User: The target is a fibronectin type-III domain-containing protein.

Target sequence: MVIKNRDDNELPGPPSKPQVTDVTKNSVSLSWQPGLAGATPISSFVIEAFSQSVSNSWQTVADHVKTTQYTVKGLRPNTIYLFMVRAVNTQGLSDPSPMSEPVRTQGTWISLHGTVE

Starting nanobody sequence: DVQLVESGGGLVQPGGSLRLSCAYSGSISKIAFMDWYRQAPGKERELVAGIDLRKPSDADSTNYADSVKGRFTISRDSAKNTVYLQMNSLKPEDTAVYYCNAILQYYGGIENYWGQGTQVTVSS

In silico complex, binder last:
């Protein structure tokens, strides 16, 4: 059997860019596709979030996610978030996915009439 | 790169109205959000109103601070590359420098651009 260029990646490849599928005041729902498996199958995903107005750093907001869809809860209203996802196998964590589109959680006021008094 | 130019600030009596304008130019296709912030003397800069330019209408694209709901309205004229803040029923506590902020998505992250600010003074 001829072995071509071995792929030495023990870690999984990064997932696809997470897509925002729903937004509320305190949550964002995400969907993604897994990347390439590494030496062992992908067992779960880790979700990281960034907001300049919360921590100005990337924070893990979910781990041990067994699906390729997830709703991140506990978010602040009127706040812009970015998301990345990493795949997990027995060897560790993938590189991060591309960042999601920026999304602002709701707190929306659709229209107002001024009050003169 | 994006350039922002605010205008429309001034002195107004309590109960009066002003309309601020923010003209934007440069890499405008990358702008995701346009926000108005304000900063009163001795206070931190705070969000006043924001609009998601990627959405086709204002109905679900605008956000407001609680302190200005019912009095302020953010809007846009995409043909003029301009965002407005209509401020009605002004109060002395609305006195601040108002800043336009553009939030852009570039490959690899987001960037913020700020205008120079325009002073709003509500006399009391």
């Amino acid at each position: 059997m001829v072995i071509k260029n071995r792929d030495d990646n023990e870690l999984p490849g990064p997932p696809s860019k997470p897509q925002v599928t729903d937004v509320t005041k305190n949550s964002v729902s995400l969907s993604w596709q897994p990347g390439l498996a590494g030496a062992t199958p992908i067992s779960s995903f880790v979700i990281e979030a960034f907001s300049q107005s919360v921590s100005n750093s990337w924070q893990t907001v979910a781990d041990h996610v067994k699906t390729t869809q997830y709703t991140v809860k506990g978010l602040r209203p009127n706040t812009i978030y970015l998301f990345m996802v990493r795949a997990v196998n027995t060897q560790g964590l993938s590189d991060p996915s591309p960042m999601s589109e920026p999304v602002r959680t709701q707190g929306t006021w659709i229209s107002l009439h001024g009050t003169v008094e | 790169d994006v350039q922002l130019v605010e205008s429309g600030g001034g002195l107004v009596q309590p109960g009066g109205s002003l309309r601020l304008s923010c003209a934007y130019s440069g890499s405008i296709s990358k702008i995701a959000f346009m926000d108005w912030y304000r900063q009163a003397p001795g206070k931190e800069r705070e969000l006043v109103a924001g609009i998601d330019l990627r959405k086709p209408s204002d109905a679900d694209s605008t956000n407001y601070a609680d302190s200005v709901k019912g009095r302020f309205t953010i809007s846009r004229d995409s043909a003029k590359n301009t965002v407005y803040l209509q401020m009605n029923s002004l109060k002395p506590e609305d006195t601040a420098v108002y800043y336009c902020n553009a939030i852009l998505q570039y490959y690899g992250g987001i960037e913020n651009y700020w205008g120079q600010g325009t002073q709003v003074t509500v006399s009391s």

Reply: All structures and changes in binding discussed here are computed predictions, not measurements.

User: Numbering sequentially along each chain, the first trial is Q105P in the binder's CDR3. What happens?

Reply: Q105 hydrogen-bonds to the backbone of target S100 and rests against target P102. The variant scores above the starting design and becomes the parent, the design on which further mutations are made. Proline gives up the hydrogen bond but keeps the P102 contact, and the pose shifts, bringing binder I110 against target F50. The rigid ring may shape CDR3 in a way that improves its hydrophobic packing.

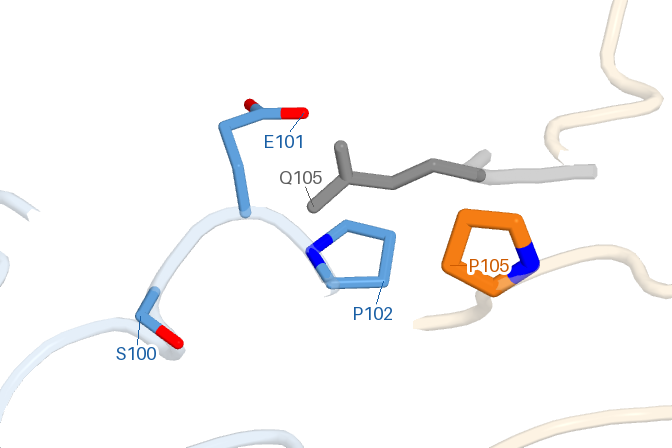
Q105P beside target S100, E101 and P102, with the old side chain in gray, the new one in orange and target residues in blue. Throughout, dashed lines are the polar contacts of just the one model drawn; the text counts only contacts that most of the models share.

User: What about I110S, further along CDR3?

Reply: Binder I110 lies against target F50, I80 and L82. Serine is predicted to be very harmful, so the parent stays. The variant has no reliable pose from which to read contacts, but a small polar side chain probably cannot cover this hydrophobic patch on the target's strands.

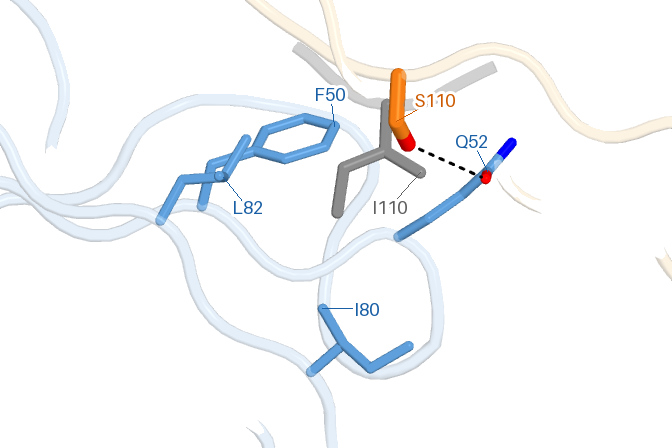
I110S with target F50, Q52, I80 and L82.

User: How does G108R in the same loop fare?

Reply: G108 only grazes target W58. The variant scores far above the parent and replaces it. R108 hydrogen-bonds to W58 through its own backbone, so the contacts show no specific role for the positive charge. A long side chain in place of flexible glycine may settle the loop where that bond can form.

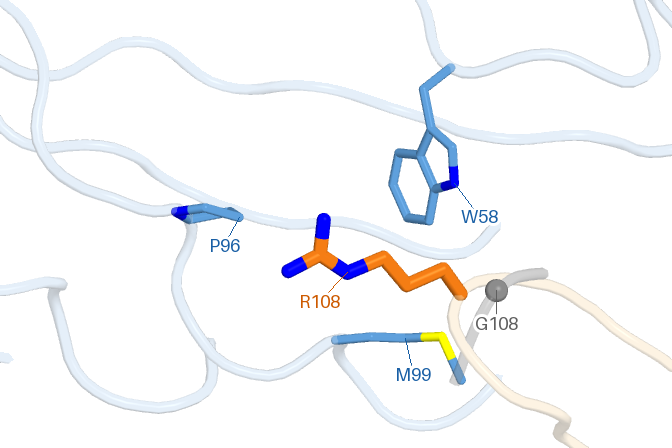
G108R with target W58, P96 and M99.

User: What does R54M/R108M do?

Reply: R54, in CDR2, forms a salt bridge with target E101, hydrogen-bonds to the backbone of target P102 and leans on that proline. R108 has its backbone bond to target W58. The pair is expected to hurt, and both arginines stay. M54 keeps only the P102 packing, while M108 retains the backbone bond and adds contact with target M84. Binder N63 loses contacts with target R104 and T105, and binder D66 loses a hydrogen bond to target T108. The missing polar bonds at position 54 are a plausible cause, though this trial cannot separate the mutations.

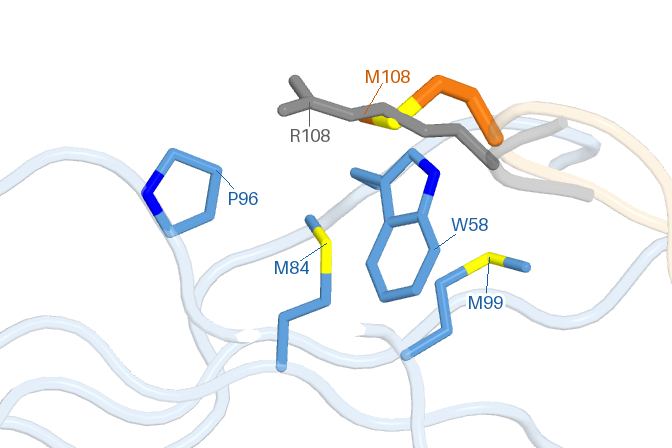
R108M with target W58, M84, P96 and M99.

User: And D35A, in CDR1?

Reply: D35 makes a salt bridge with target R104. Alanine scores far below the parent and is not kept. The binder can no longer be placed with confidence, which suggests that pairing a carboxylate with this arginine helps anchor the complex.

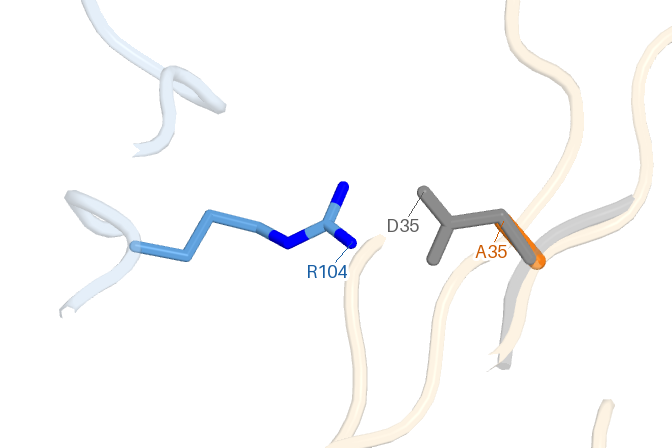
D35A, overlaid on the parent's pose, with target R104.

User: What comes of F33I, also in CDR1?

Reply: The F33 ring contacts target I80, P102, V103 and R104. This mutation is expected to hurt badly, leaving the parent in place. Isoleucine reaches only I80, and binder N63 loses its hydrogen bond to the backbone of target T105. Hydrophobicity alone seems insufficient here: a broad, flat ring spans a surface that a shorter, branched side chain cannot.

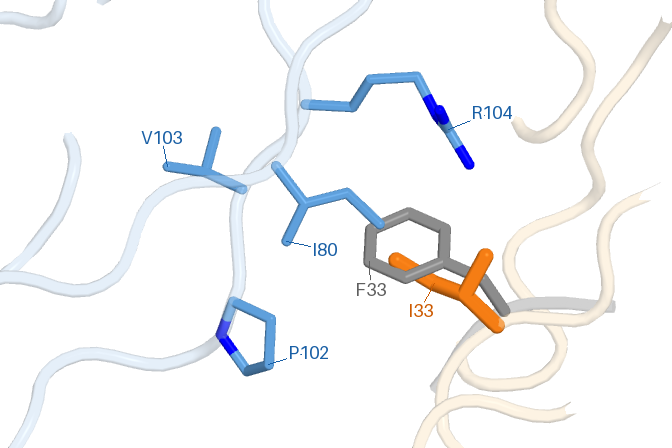
F33I with target I80, P102, V103 and R104.

User: How does A32N/I110L compare?

Reply: A32, in CDR1, just brushes target P102, and in this parent binder I110 rests on target L82. Together the mutations are predicted to be helpful, and both are carried forward. N32 only skims target E101 and P102, whereas L110 fits against target F50, Q52, I80, L82 and P102. Leucine branches further from the backbone than isoleucine and may suit this patch better, but neither mutation is tested alone, so the gain belongs to the pair.

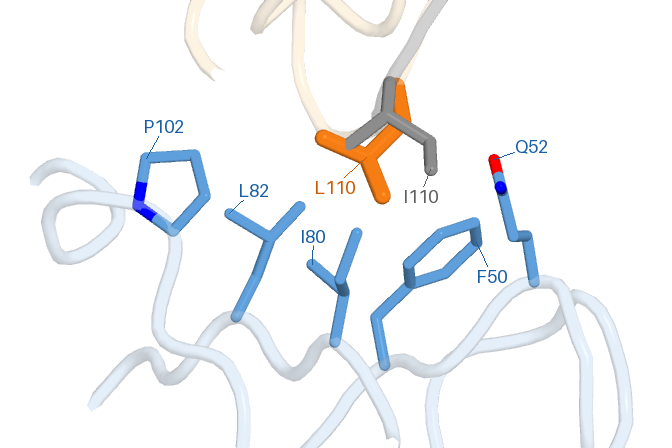
I110L with target F50, Q52, I80, L82 and P102.

User: What is the effect of G50W in CDR2?

Reply: Binder G50 makes only glancing contact with target R104. Tryptophan scores below the parent, so glycine stays. W50 hydrogen-bonds to target N78 and lies against R104, but binder F33 loses target P102, and binder N63 loses its contacts with target R104 and T105. The bulky ring probably makes its own contacts at the expense of its neighbors'.

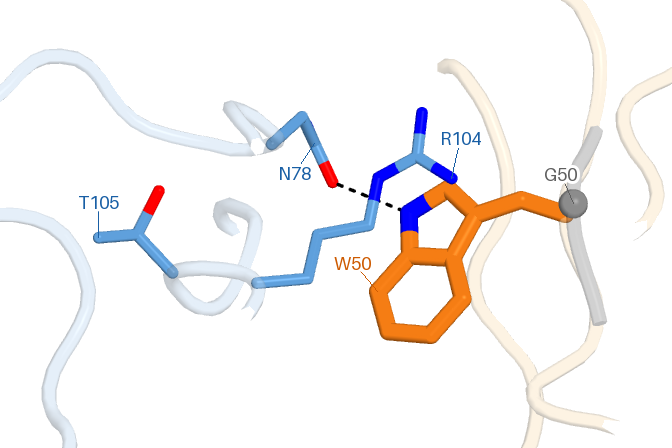
G50W with target N78, R104 and T105.

User: What about F33E?

Reply: In the current parent, F33 sits against target I80, P102 and R104. Glutamate is predicted to be very harmful and is dropped. No dependable pose emerges. Although a carboxylate could in principle pair with R104, this position appears to need the ring's broad packing surface, as the isoleucine variant also suggests.

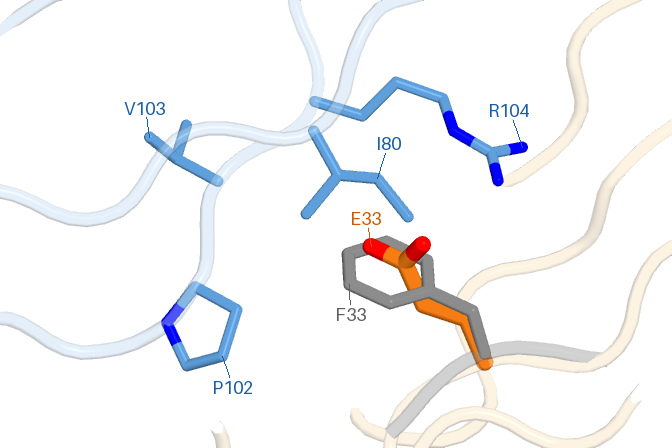
F33E, overlaid on the parent's pose, with target I80, P102, V103 and R104.

User: How does I28T in CDR1 do?

Reply: I28 has no consistent contact with the target. The mutation is predicted to be harmless but no improvement, so the parent is unchanged. T28 also stays clear of the target, which likely explains the tolerance. Binder K69 loses a hydrogen bond to the backbone of target T108 at no apparent cost.

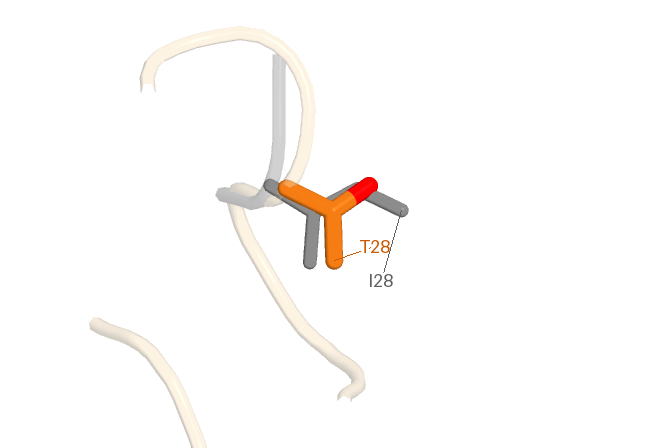
I28T, with no target residue near enough to be drawn.

User: What happens with R108D/L110T in CDR3?

Reply: R108 bonds through its backbone to target W58, and L110 covers target F50, Q52, I80, L82 and P102. The double mutant scores below the parent and is set aside. D108 loses the bond and only brushes target F50, W58 and M99. T110 gains a hydrogen bond to Q52 but packs against L82 alone. The lost backbone bond, the reduced hydrophobic coverage or both could be responsible.

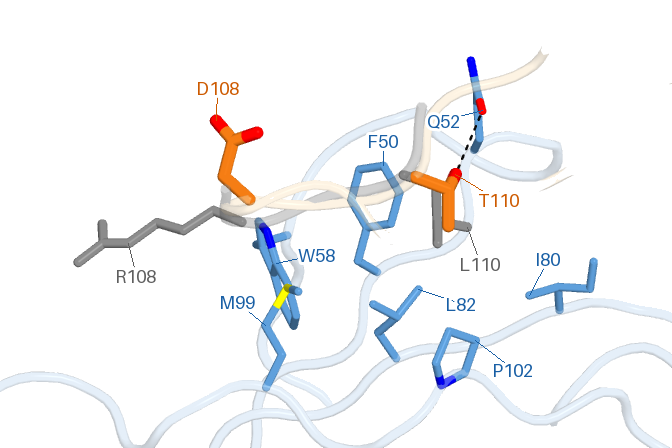
R108D/L110T with target F50, Q52, W58, I80, L82, M99 and P102.

User: And K30R/P105L?

Reply: K30, in CDR1, makes no lasting target contact, while P105, in CDR3, rests on target P102. The combination is expected to hurt a great deal, and neither mutation is kept. R30 remains unengaged, and L105 touches target L82 as well as P102. Binder L47, R54 and D66 gain packing against target N78, P102 and T108, respectively, but binder N63, Y64 and N112 lose their hydrogen bonds to target T105, N78 and Q52. Removing proline may reshape CDR3 and disturb the wider fit, though a contribution from K30R cannot be excluded.

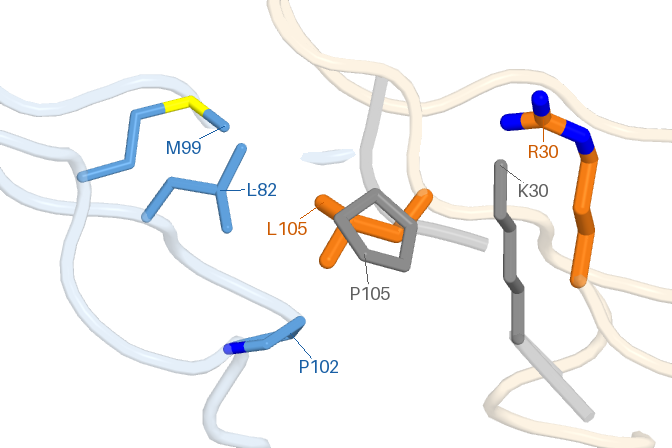
K30R/P105L with target L82, M99 and P102.

User: What does G109Y do in CDR3?

Reply: G109 lightly touches target F50, L82 and M99. Tyrosine scores about level with the parent, which is retained. Y109 settles against F50, and binder R108 picks up contact with target M84. There seems to be room for a ring, but the contacts do not explain why the added packing brings no gain.

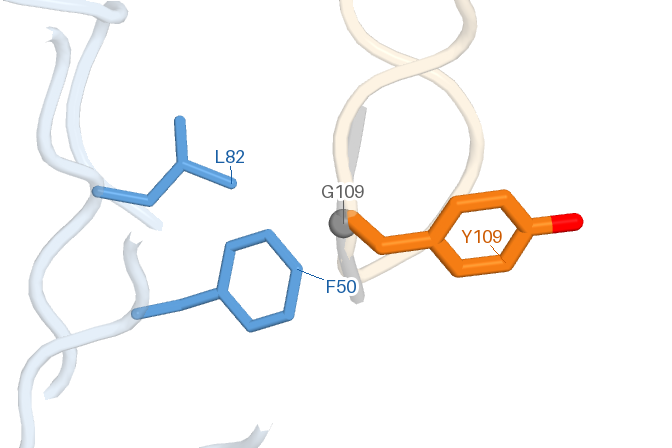
G109Y with target F50 and L82.

User: How does R54W in CDR2 turn out?

Reply: R54 pairs with target E101 and hydrogen-bonds to the backbone of target P102. With tryptophan the design scores far below the parent, so arginine remains. W54 makes neither bond and scarcely reaches P102. Binder D52 gains a salt bridge with target R104 and binder K69 meets target W109, while binder N63 and Y64 lose hydrogen bonds to target T105 and N78. Arginine's charge and hydrogen bonding probably matter here, consistent with the earlier pair containing R54M.

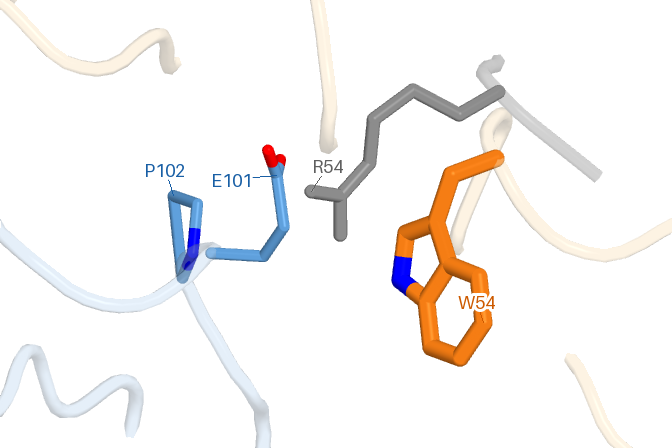
R54W with target E101 and P102.

User: What about D35I/L110V?

Reply: D35 supplies the salt bridge to target R104, and L110 lies across the patch around target F50, I80 and L82. This pair is predicted to be very harmful, and the parent stands. The variant has no trustworthy pose. Losing the salt bridge could be enough, judging by D35A, so the effect of the shorter valine is unresolved.

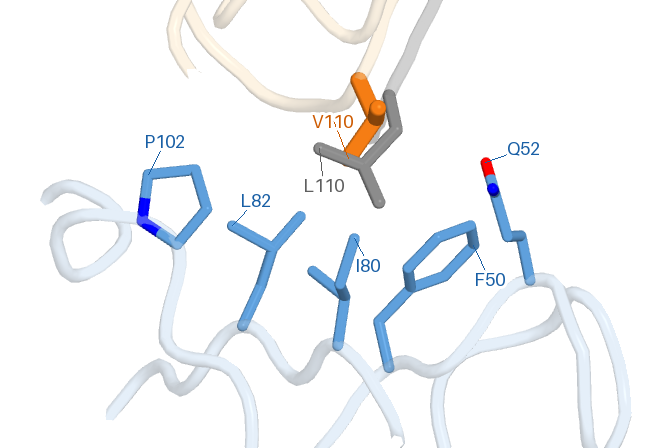
L110V, overlaid on the parent's pose, with target F50, Q52, I80, L82 and P102.

User: How does L110E fare?

Reply: L110 contacts target F50, Q52, I80, L82 and P102. Glutamate is expected to hurt severely and is not adopted. As with serine at this position, the binder's placement becomes uncertain. Burying a charge against this largely nonpolar surface is probably costly.

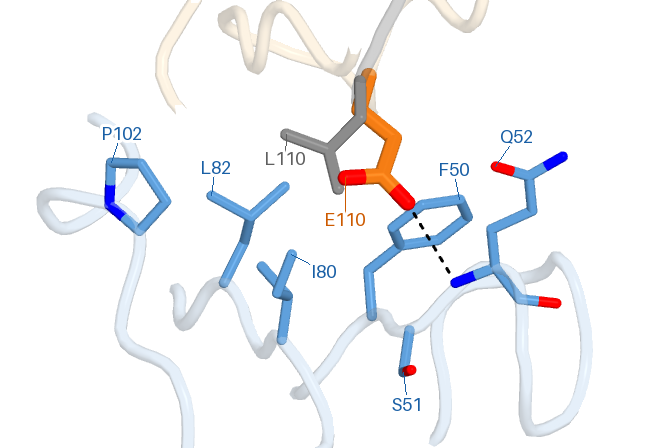
L110E with target F50, S51, Q52, I80, L82 and P102.

User: Which design is best overall?

Reply: The design carrying A32N/Q105P/G108R/I110L is best. It scores far above the start, and its interface is predicted with confidence.

Final sequence: DVQLVESGGGLVQPGGSLRLSCAYSGSISKINFMDWYRQAPGKERELVAGIDLRKPSDADSTNYADSVKGRFTISRDSAKNTVYLQMNSLKPEDTAVYYCNAILPYYRGLENYWGQGTQVTVSS

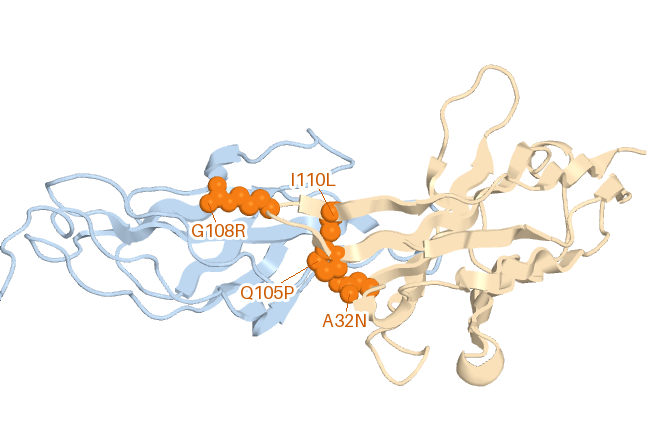
The whole final complex, with the target in pale blue, the binder in pale orange and side chains that differ from the start as orange spheres.

User: What does this target want from a binder?

Reply: The predictions favor matched charges beside well-fitted hydrophobic contacts. Acidic D35 on the binder pairs with target R104, basic R54 pairs with target E101, and aromatic F33 spans target I80, P102 and R104.

In CDR3, they favor proline at 105 against target P102, arginine at 108 with its backbone bonded to target W58, and a hydrophobic side chain at 110 over target F50, I80 and L82. The best design has leucine there, introduced together with N32. Binder I103 and N112 and framework residues N63, Y64 and K69 add modelled contacts, though no trial tests them directly.

The predictions argue against removing the charge at binder position 35 or 54, replacing the ring at 33, putting a small polar or acidic residue at 110, or crowding position 50 with tryptophan. Threonine at 28 and tyrosine at 109 appear tolerated without benefit, and extra contacts alone are not expected to strengthen binding, particularly when they displace existing ones.